# Mutational analysis of a nanobody designed against a cold-shock protein

Target, cold-shock protein: MANGTVKFFNQDKGFGFITPDDGGQDVFVHVSAVQGSTPLRDGQKVSYDLGQDRKTGKSKAENVRAI

Starting nanobody: QVQLQESGGGLVQAGGSLRLSCAASGSDISGHIITWYRQAPGKQREWVATMVSADKKVYASSVEGRFTLSRDNAKNTVYLQMNSLKPEDTAVYYCNLDRGLTDYWGQGTQVTVSS

All structures and binding effects described here were predicted by computation, and none was measured in the laboratory.

## The three binding loops

The first mutant changed binder glycine 31 to glutamine, leucine 101 to phenylalanine and aspartate 103 to tyrosine (numbered sequentially along the chain). In the prediction it looked like a worse binder than the starting design, which was retained. Gly31 in CDR1 had made a backbone hydrogen bond to target Lys13. In CDR3, Asp103 had formed a salt bridge with target Lys58, while Leu101 had no consistent partner. The mutant could not be placed reliably on the target. Losing the negative charge at 103 may have contributed, but the mutations were not tested separately.

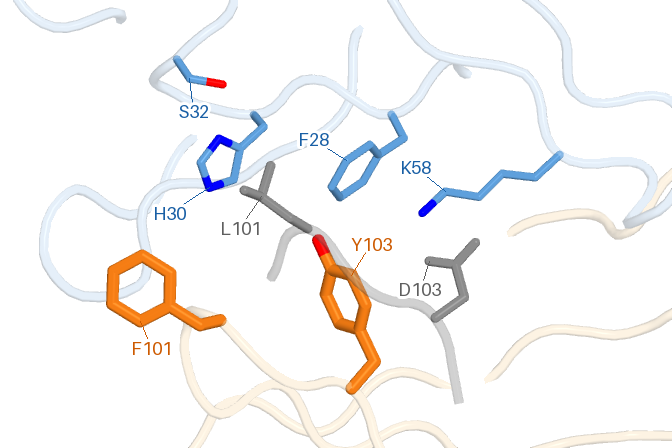
Leucine 101 to phenylalanine and aspartate 103 to tyrosine, overlaid on the earlier pose, with old side chains in gray, new ones in orange and target Phe28, His30, Ser32 and Lys58 in blue. Here and below, any dashes link polar atoms that lie close in one sampled model; only those that persist from model to model count as bonds in the text.

The next mutant combined histidine 32 to aspartate, threonine 50 to arginine and arginine 99 to phenylalanine. Modelling suggested that this set severely hindered recognition of the target, and it was dropped. Binder His32 had only grazed target Lys13, whereas Thr50 had rested against target Phe8, and Arg99 against target Phe15 and Phe28. No dependable structure emerged. A long, charged arginine may have fitted poorly where the small threonine had met an aromatic ring, although either of the other mutations could have been responsible.

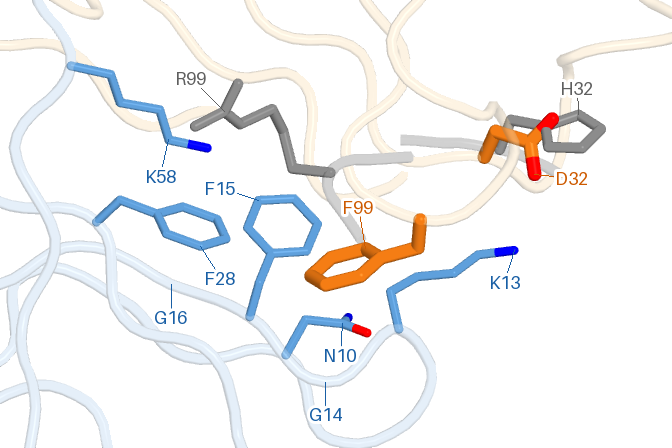
Arginine 99 to phenylalanine and histidine 32 to aspartate, overlaid on the earlier pose, with target residues including Lys13, Phe15, Phe28 and Lys58.

A mutant carrying arginine 99 to methionine, leucine 101 to phenylalanine and aspartate 103 to serine probably bound worse than the starting design, according to the prediction, and was not kept. Methionine removed a positive charge that had sat close to the similarly charged target Lys58, but serine removed the acid that had paired with that lysine. The packing of binder Arg99 against target Phe15 and Phe28 may also have been hard to replace. The binding mode was too uncertain to distinguish these explanations.

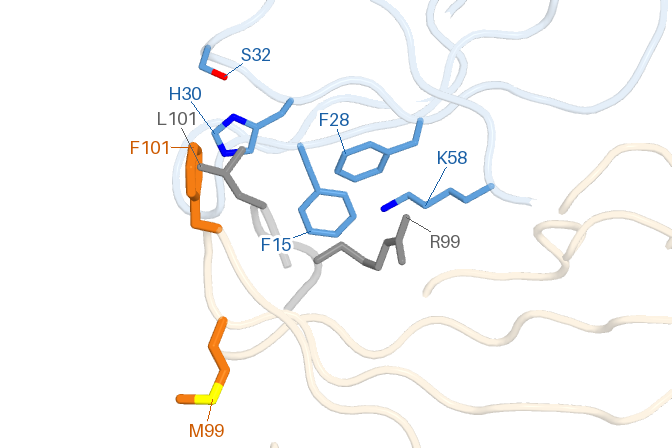
Arginine 99 to methionine and leucine 101 to phenylalanine, overlaid on the earlier pose, with target Phe15, Phe28, His30, Ser32 and Lys58.

## Individual positions in CDR1 and CDR3

On mutation of isoleucine 29 to valine, the predicted interaction was essentially unaffected, and the starting design remained the best so far. Neither side chain at this CDR1 position engaged the target consistently, so the loss of a methyl group presumably mattered little.

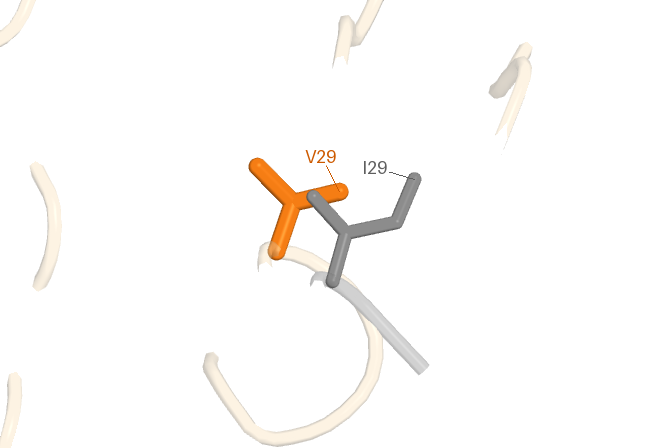
Isoleucine 29 to valine, with no target residue near enough to be drawn.

With aspartate 98 changed to asparagine, the modelled binder plausibly bound worse, and the mutation was discarded. Asp98 in CDR3 had lain against target Lys13 and formed a salt bridge with it. Asparagine has nearly the same shape but no charge, which suggested that the charge was what made a short polar side chain useful here. The mutant's own contacts could not be assigned with confidence.

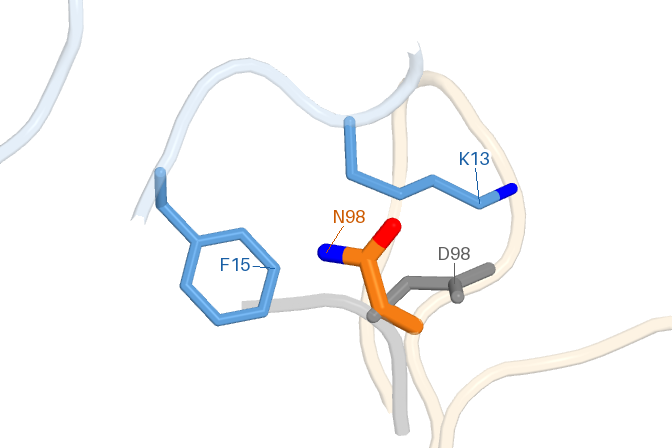
Aspartate 98 to asparagine, with target Lys13 and Phe15.

The glycine 100 to alanine mutant looked, by computation, like neither a better nor a worse binder than the best design so far, and was not adopted. Gly100 in CDR3 had only brushed target His30, and alanine made no lasting contact, so little appeared to be lost or gained.

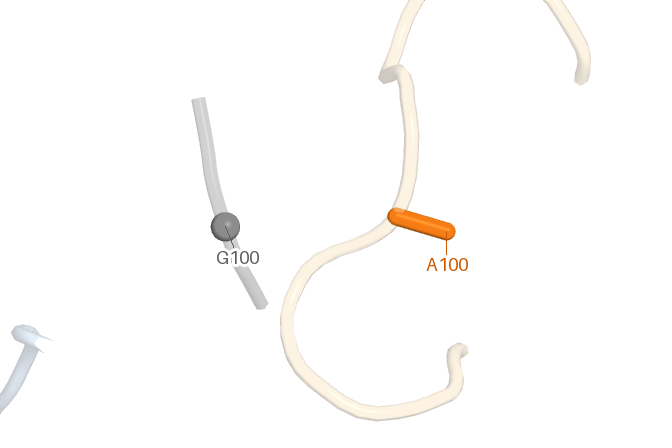
Glycine 100 to alanine, with the earlier binder overlaid on the new pose and no target residue close enough to show.

For leucine 101 to glycine, the model suggested poorer recognition of the target, and leucine was retained. The contacts did not explain this, since Leu101 had no stable partner and the mutant gave no reliable pose. A second glycine directly after Gly100 may have made CDR3 too flexible.

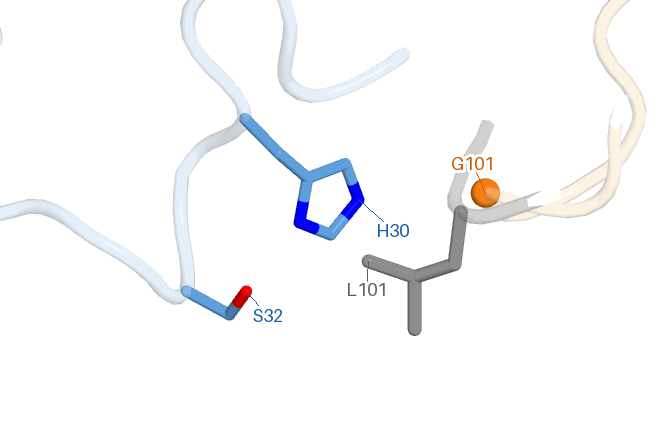
Leucine 101 to glycine, with target His30 and Ser32.

## CDR2 and the surface around target Phe8

The valine 52 to tyrosine mutant probably bound worse, as modelled, and the starting design again stood. Val52 in CDR2 had packed against target Phe8, but with tyrosine the arrangement of the complex became uncertain. The ring or its polar hydroxyl may have been difficult to accommodate among the surrounding residues of this design.

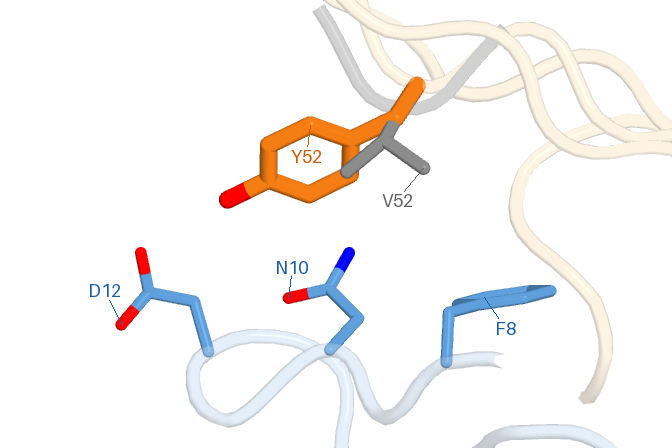
Valine 52 to tyrosine, with target Phe8, Asn10 and Asp12.

Isoleucine 33 to proline, valine 52 to phenylalanine and valine 58 to histidine were then introduced together. The predicted interaction benefited, and this mutant became the best design so far. Binder Phe52 kept the contact with target Phe8 and also reached Asn10, Lys13 and Phe15. Pro33 in CDR1 stayed against target Lys13 and Phe15 but gave up Asn10, while His58 in CDR2 retained target Phe8 and left Lys7.

Elsewhere, binder Thr50 shifted from target Phe8 to Phe15, and Ser61 gained a hydrogen bond to target Lys7. Binder Lys56 lost its salt bridge with target Asp42, and Asp98 no longer packed against target Lys13. The broad reach of Phe52 offered a plausible explanation, though no single mutation could be credited. The contrast with tyrosine could have reflected the absent hydroxyl or the accompanying changes at 33 and 58.

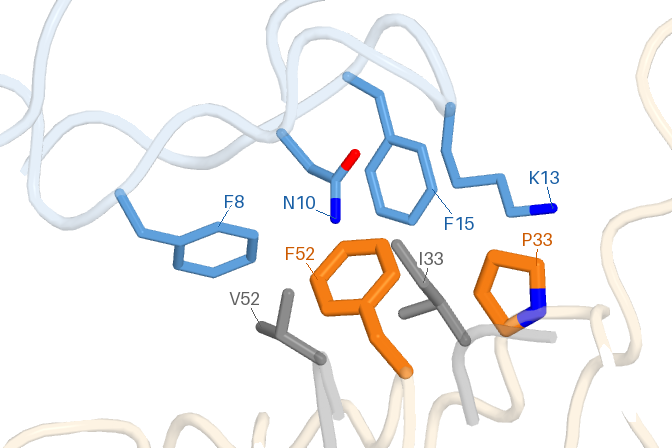
Valine 52 to phenylalanine and isoleucine 33 to proline, with target Phe8, Asn10, Lys13 and Phe15.

On this new background, phenylalanine 52 to alanine was combined with histidine 58 to tyrosine and aspartate 98 to glutamine. With these in place, the binder was expected to bind far worse, and none was kept. Alanine removed the ring that had spanned target Phe8, Asn10, Lys13 and Phe15, and tyrosine enlarged a side chain that had sat against target Phe8. Either seemed a likelier cause than replacing Asp98, which by then only skimmed target Phe15, but no trustworthy structure was available to settle the matter.

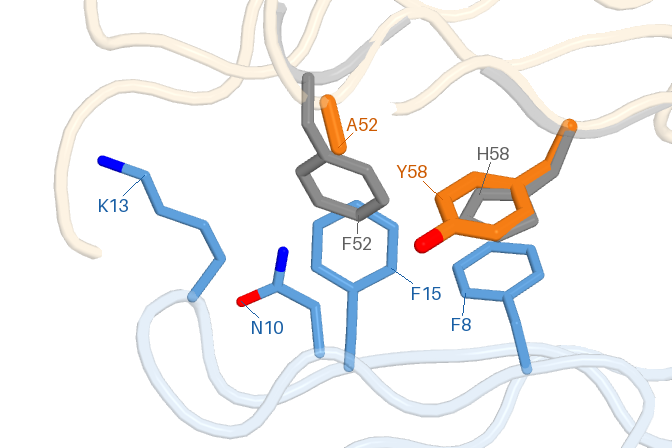
Phenylalanine 52 to alanine and histidine 58 to tyrosine, overlaid on the earlier pose, with target Phe8, Asn10, Lys13 and Phe15.

## Positions facing target Phe15

The aspartate 98 to methionine mutant looked like a far better binder in the prediction and became the best design so far. Where aspartate had scarcely reached target Phe15, methionine packed against both Phe15 and Phe28. Binder Leu101 also settled against target His30, and the salt bridge from Asp103 to target Lys58, seen in the starting design, reappeared. A flexible, nonpolar side chain probably suited these aromatic rings better than a carboxylate did. Asparagine, tested on the earlier background, had removed the charge without offering such a surface.

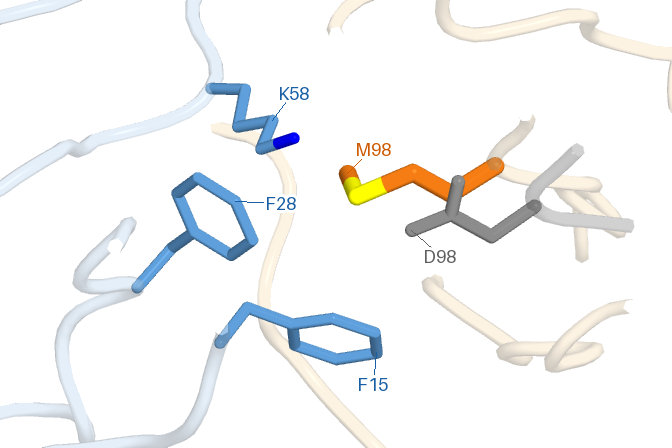
Aspartate 98 to methionine, with target Phe15, Phe28 and Lys58.

Modelling suggested that proline 33 to valine greatly hindered recognition of the target, so proline was retained. Both residues lay against target Lys13 and Phe15, leaving the difference unexplained by contacts. Proline restricts the backbone and may have held this end of CDR1 in a favorable shape.

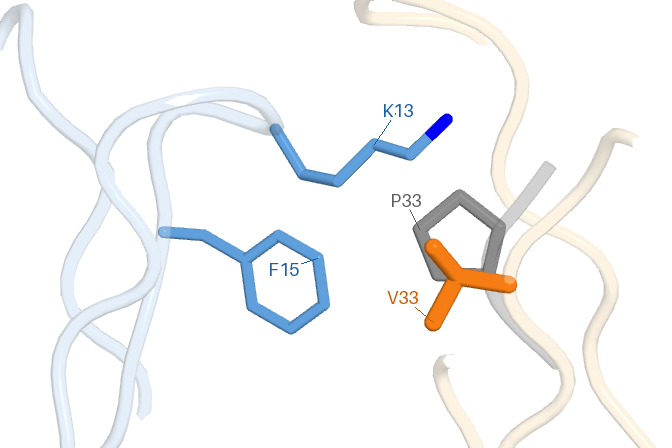
Proline 33 to valine, with target Lys13 and Phe15.

## Along CDR1 and CDR2

The alanine 54 to proline mutant probably bound about as well as the best design so far, according to the model, and was not carried forward. Neither residue made a persistent contact with the target, and CDR2 apparently tolerated a stiffer backbone at this point.

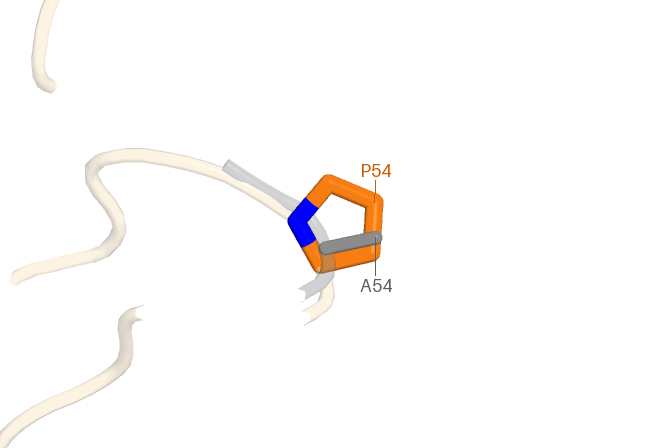
Alanine 54 to proline, with no target residue within drawing distance.

After mutation of aspartate 28 to threonine, the computed interaction was largely unaffected, and aspartate stayed. This CDR1 position had no regular partner on the target before or after, consistent with its charge contributing little.

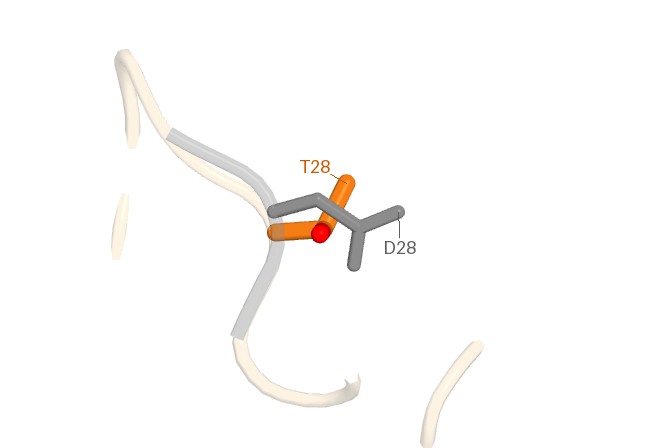
Aspartate 28 to threonine, with no target residue near enough to appear.

With histidine 58 changed to tryptophan, the modelled binder plausibly bound far worse, and the mutation was rejected. His58 had rested on target Phe8, whereas the mutant found no well-defined position on the target. The large indole may have crowded this site, a reading that also fitted the earlier combination containing Tyr58.

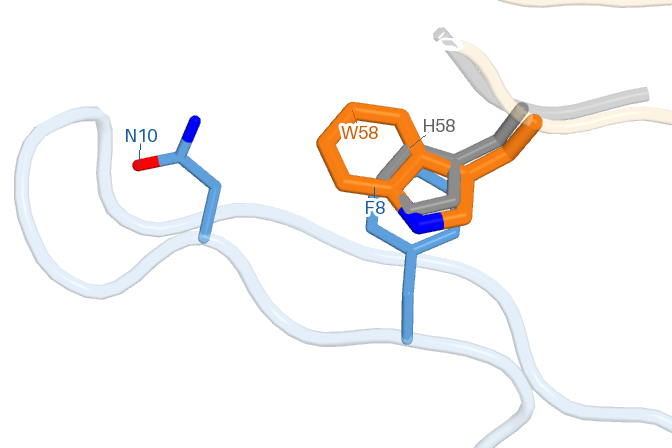
Histidine 58 to tryptophan, with target Phe8 and Asn10.

## Position 52 and the CDR3 edge near target Lys58

Another mutant joined phenylalanine 52 to serine, glycine 100 to histidine and aspartate 103 to glutamate. By computation it looked like a far worse binder than the best design so far, and it was set aside. Ser52 made a hydrogen bond to target Asn10 but lacked the ring's extensive packing. His100 found no firm partner where glycine had lightly touched target His30. Glu103 kept the salt bridge with target Lys58, although it also approached the negatively charged target Asp53. Binder Thr50 regained contact with target Phe8, and Ser61 lost its hydrogen bond to target Lys7. Removal of the Phe52 ring seemed the likeliest cause, but was not isolated.

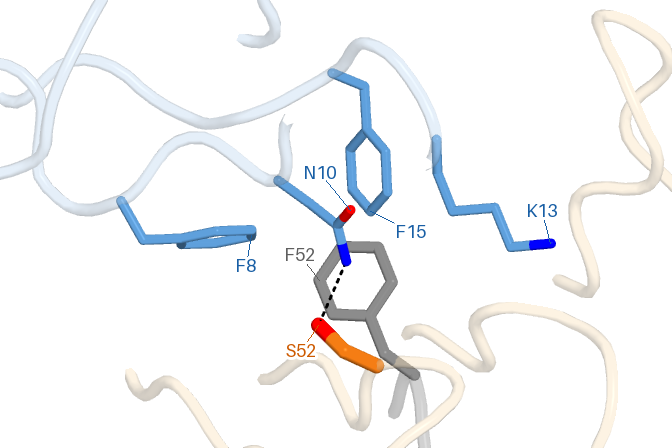
Phenylalanine 52 to serine, with target Phe8, Asn10, Lys13 and Phe15.

Aspartate 103 to glutamate was also tested alone. The model suggested that it enhanced recognition of the target, and it was adopted. Both acids formed a salt bridge with target Lys58, so no new contact accounted for the gain, although the longer side chain may have reached the lysine with less strain. The result also pointed to the mutations at 52 or 100 as the source of the preceding mutant's decline.

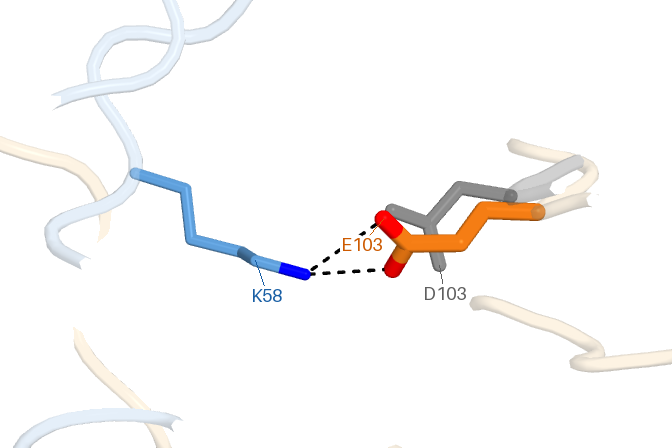
Aspartate 103 to glutamate, with target Lys58.

## The complete interface

This mutant was the best design overall and was predicted to bind far better than the starting nanobody, with a confidently modelled interface. It carried isoleucine 33 to proline, valine 52 to phenylalanine, valine 58 to histidine, aspartate 98 to methionine and aspartate 103 to glutamate.

Final nanobody: QVQLQESGGGLVQAGGSLRLSCAASGSDISGHPITWYRQAPGKQREWVATMFSADKKHYASSVEGRFTLSRDNAKNTVYLQMNSLKPEDTAVYYCNLMRGLTEYWGQGTQVTVSS

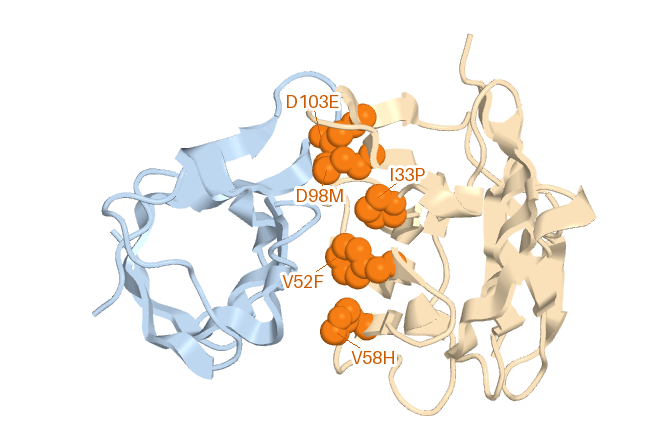
The whole final complex, with the target in pale blue, the binder in pale orange and the side chains that differ from the start as orange spheres.

The predictions favored a binder that covered the target's aromatic strand residues Phe8, Phe15, Phe17 and Phe28 with largely nonpolar side chains. In the binder's loops, this meant a rigid proline at 33, phenylalanine at 52, a modestly sized residue such as histidine at 58 and a flexible, hydrophobic methionine at 98. An acid at 103, preferably glutamate, paired with target Lys58, while the Gly31 backbone bonded to target Lys13 and Leu101 met target His30. The unmutated framework also took part, notably Trp47 against target Lys7, Phe8, Phe17 and Asp26, Tyr37 against target Phe17 and Lys58, and Trp105 against target Thr56 and Lys58.

The predictions disfavored valine at binder position 33, tryptophan at 58 and, in the starting background, tyrosine at 52, asparagine at 98 and glycine at 101. Small residues at 52, arginine at 50, replacement of Arg99 and loss of the acid at 103 also appeared unfavorable, though they were seen only in combinations. The substitutions tested singly at 28, 29, 54 and 100 offered no predicted advantage.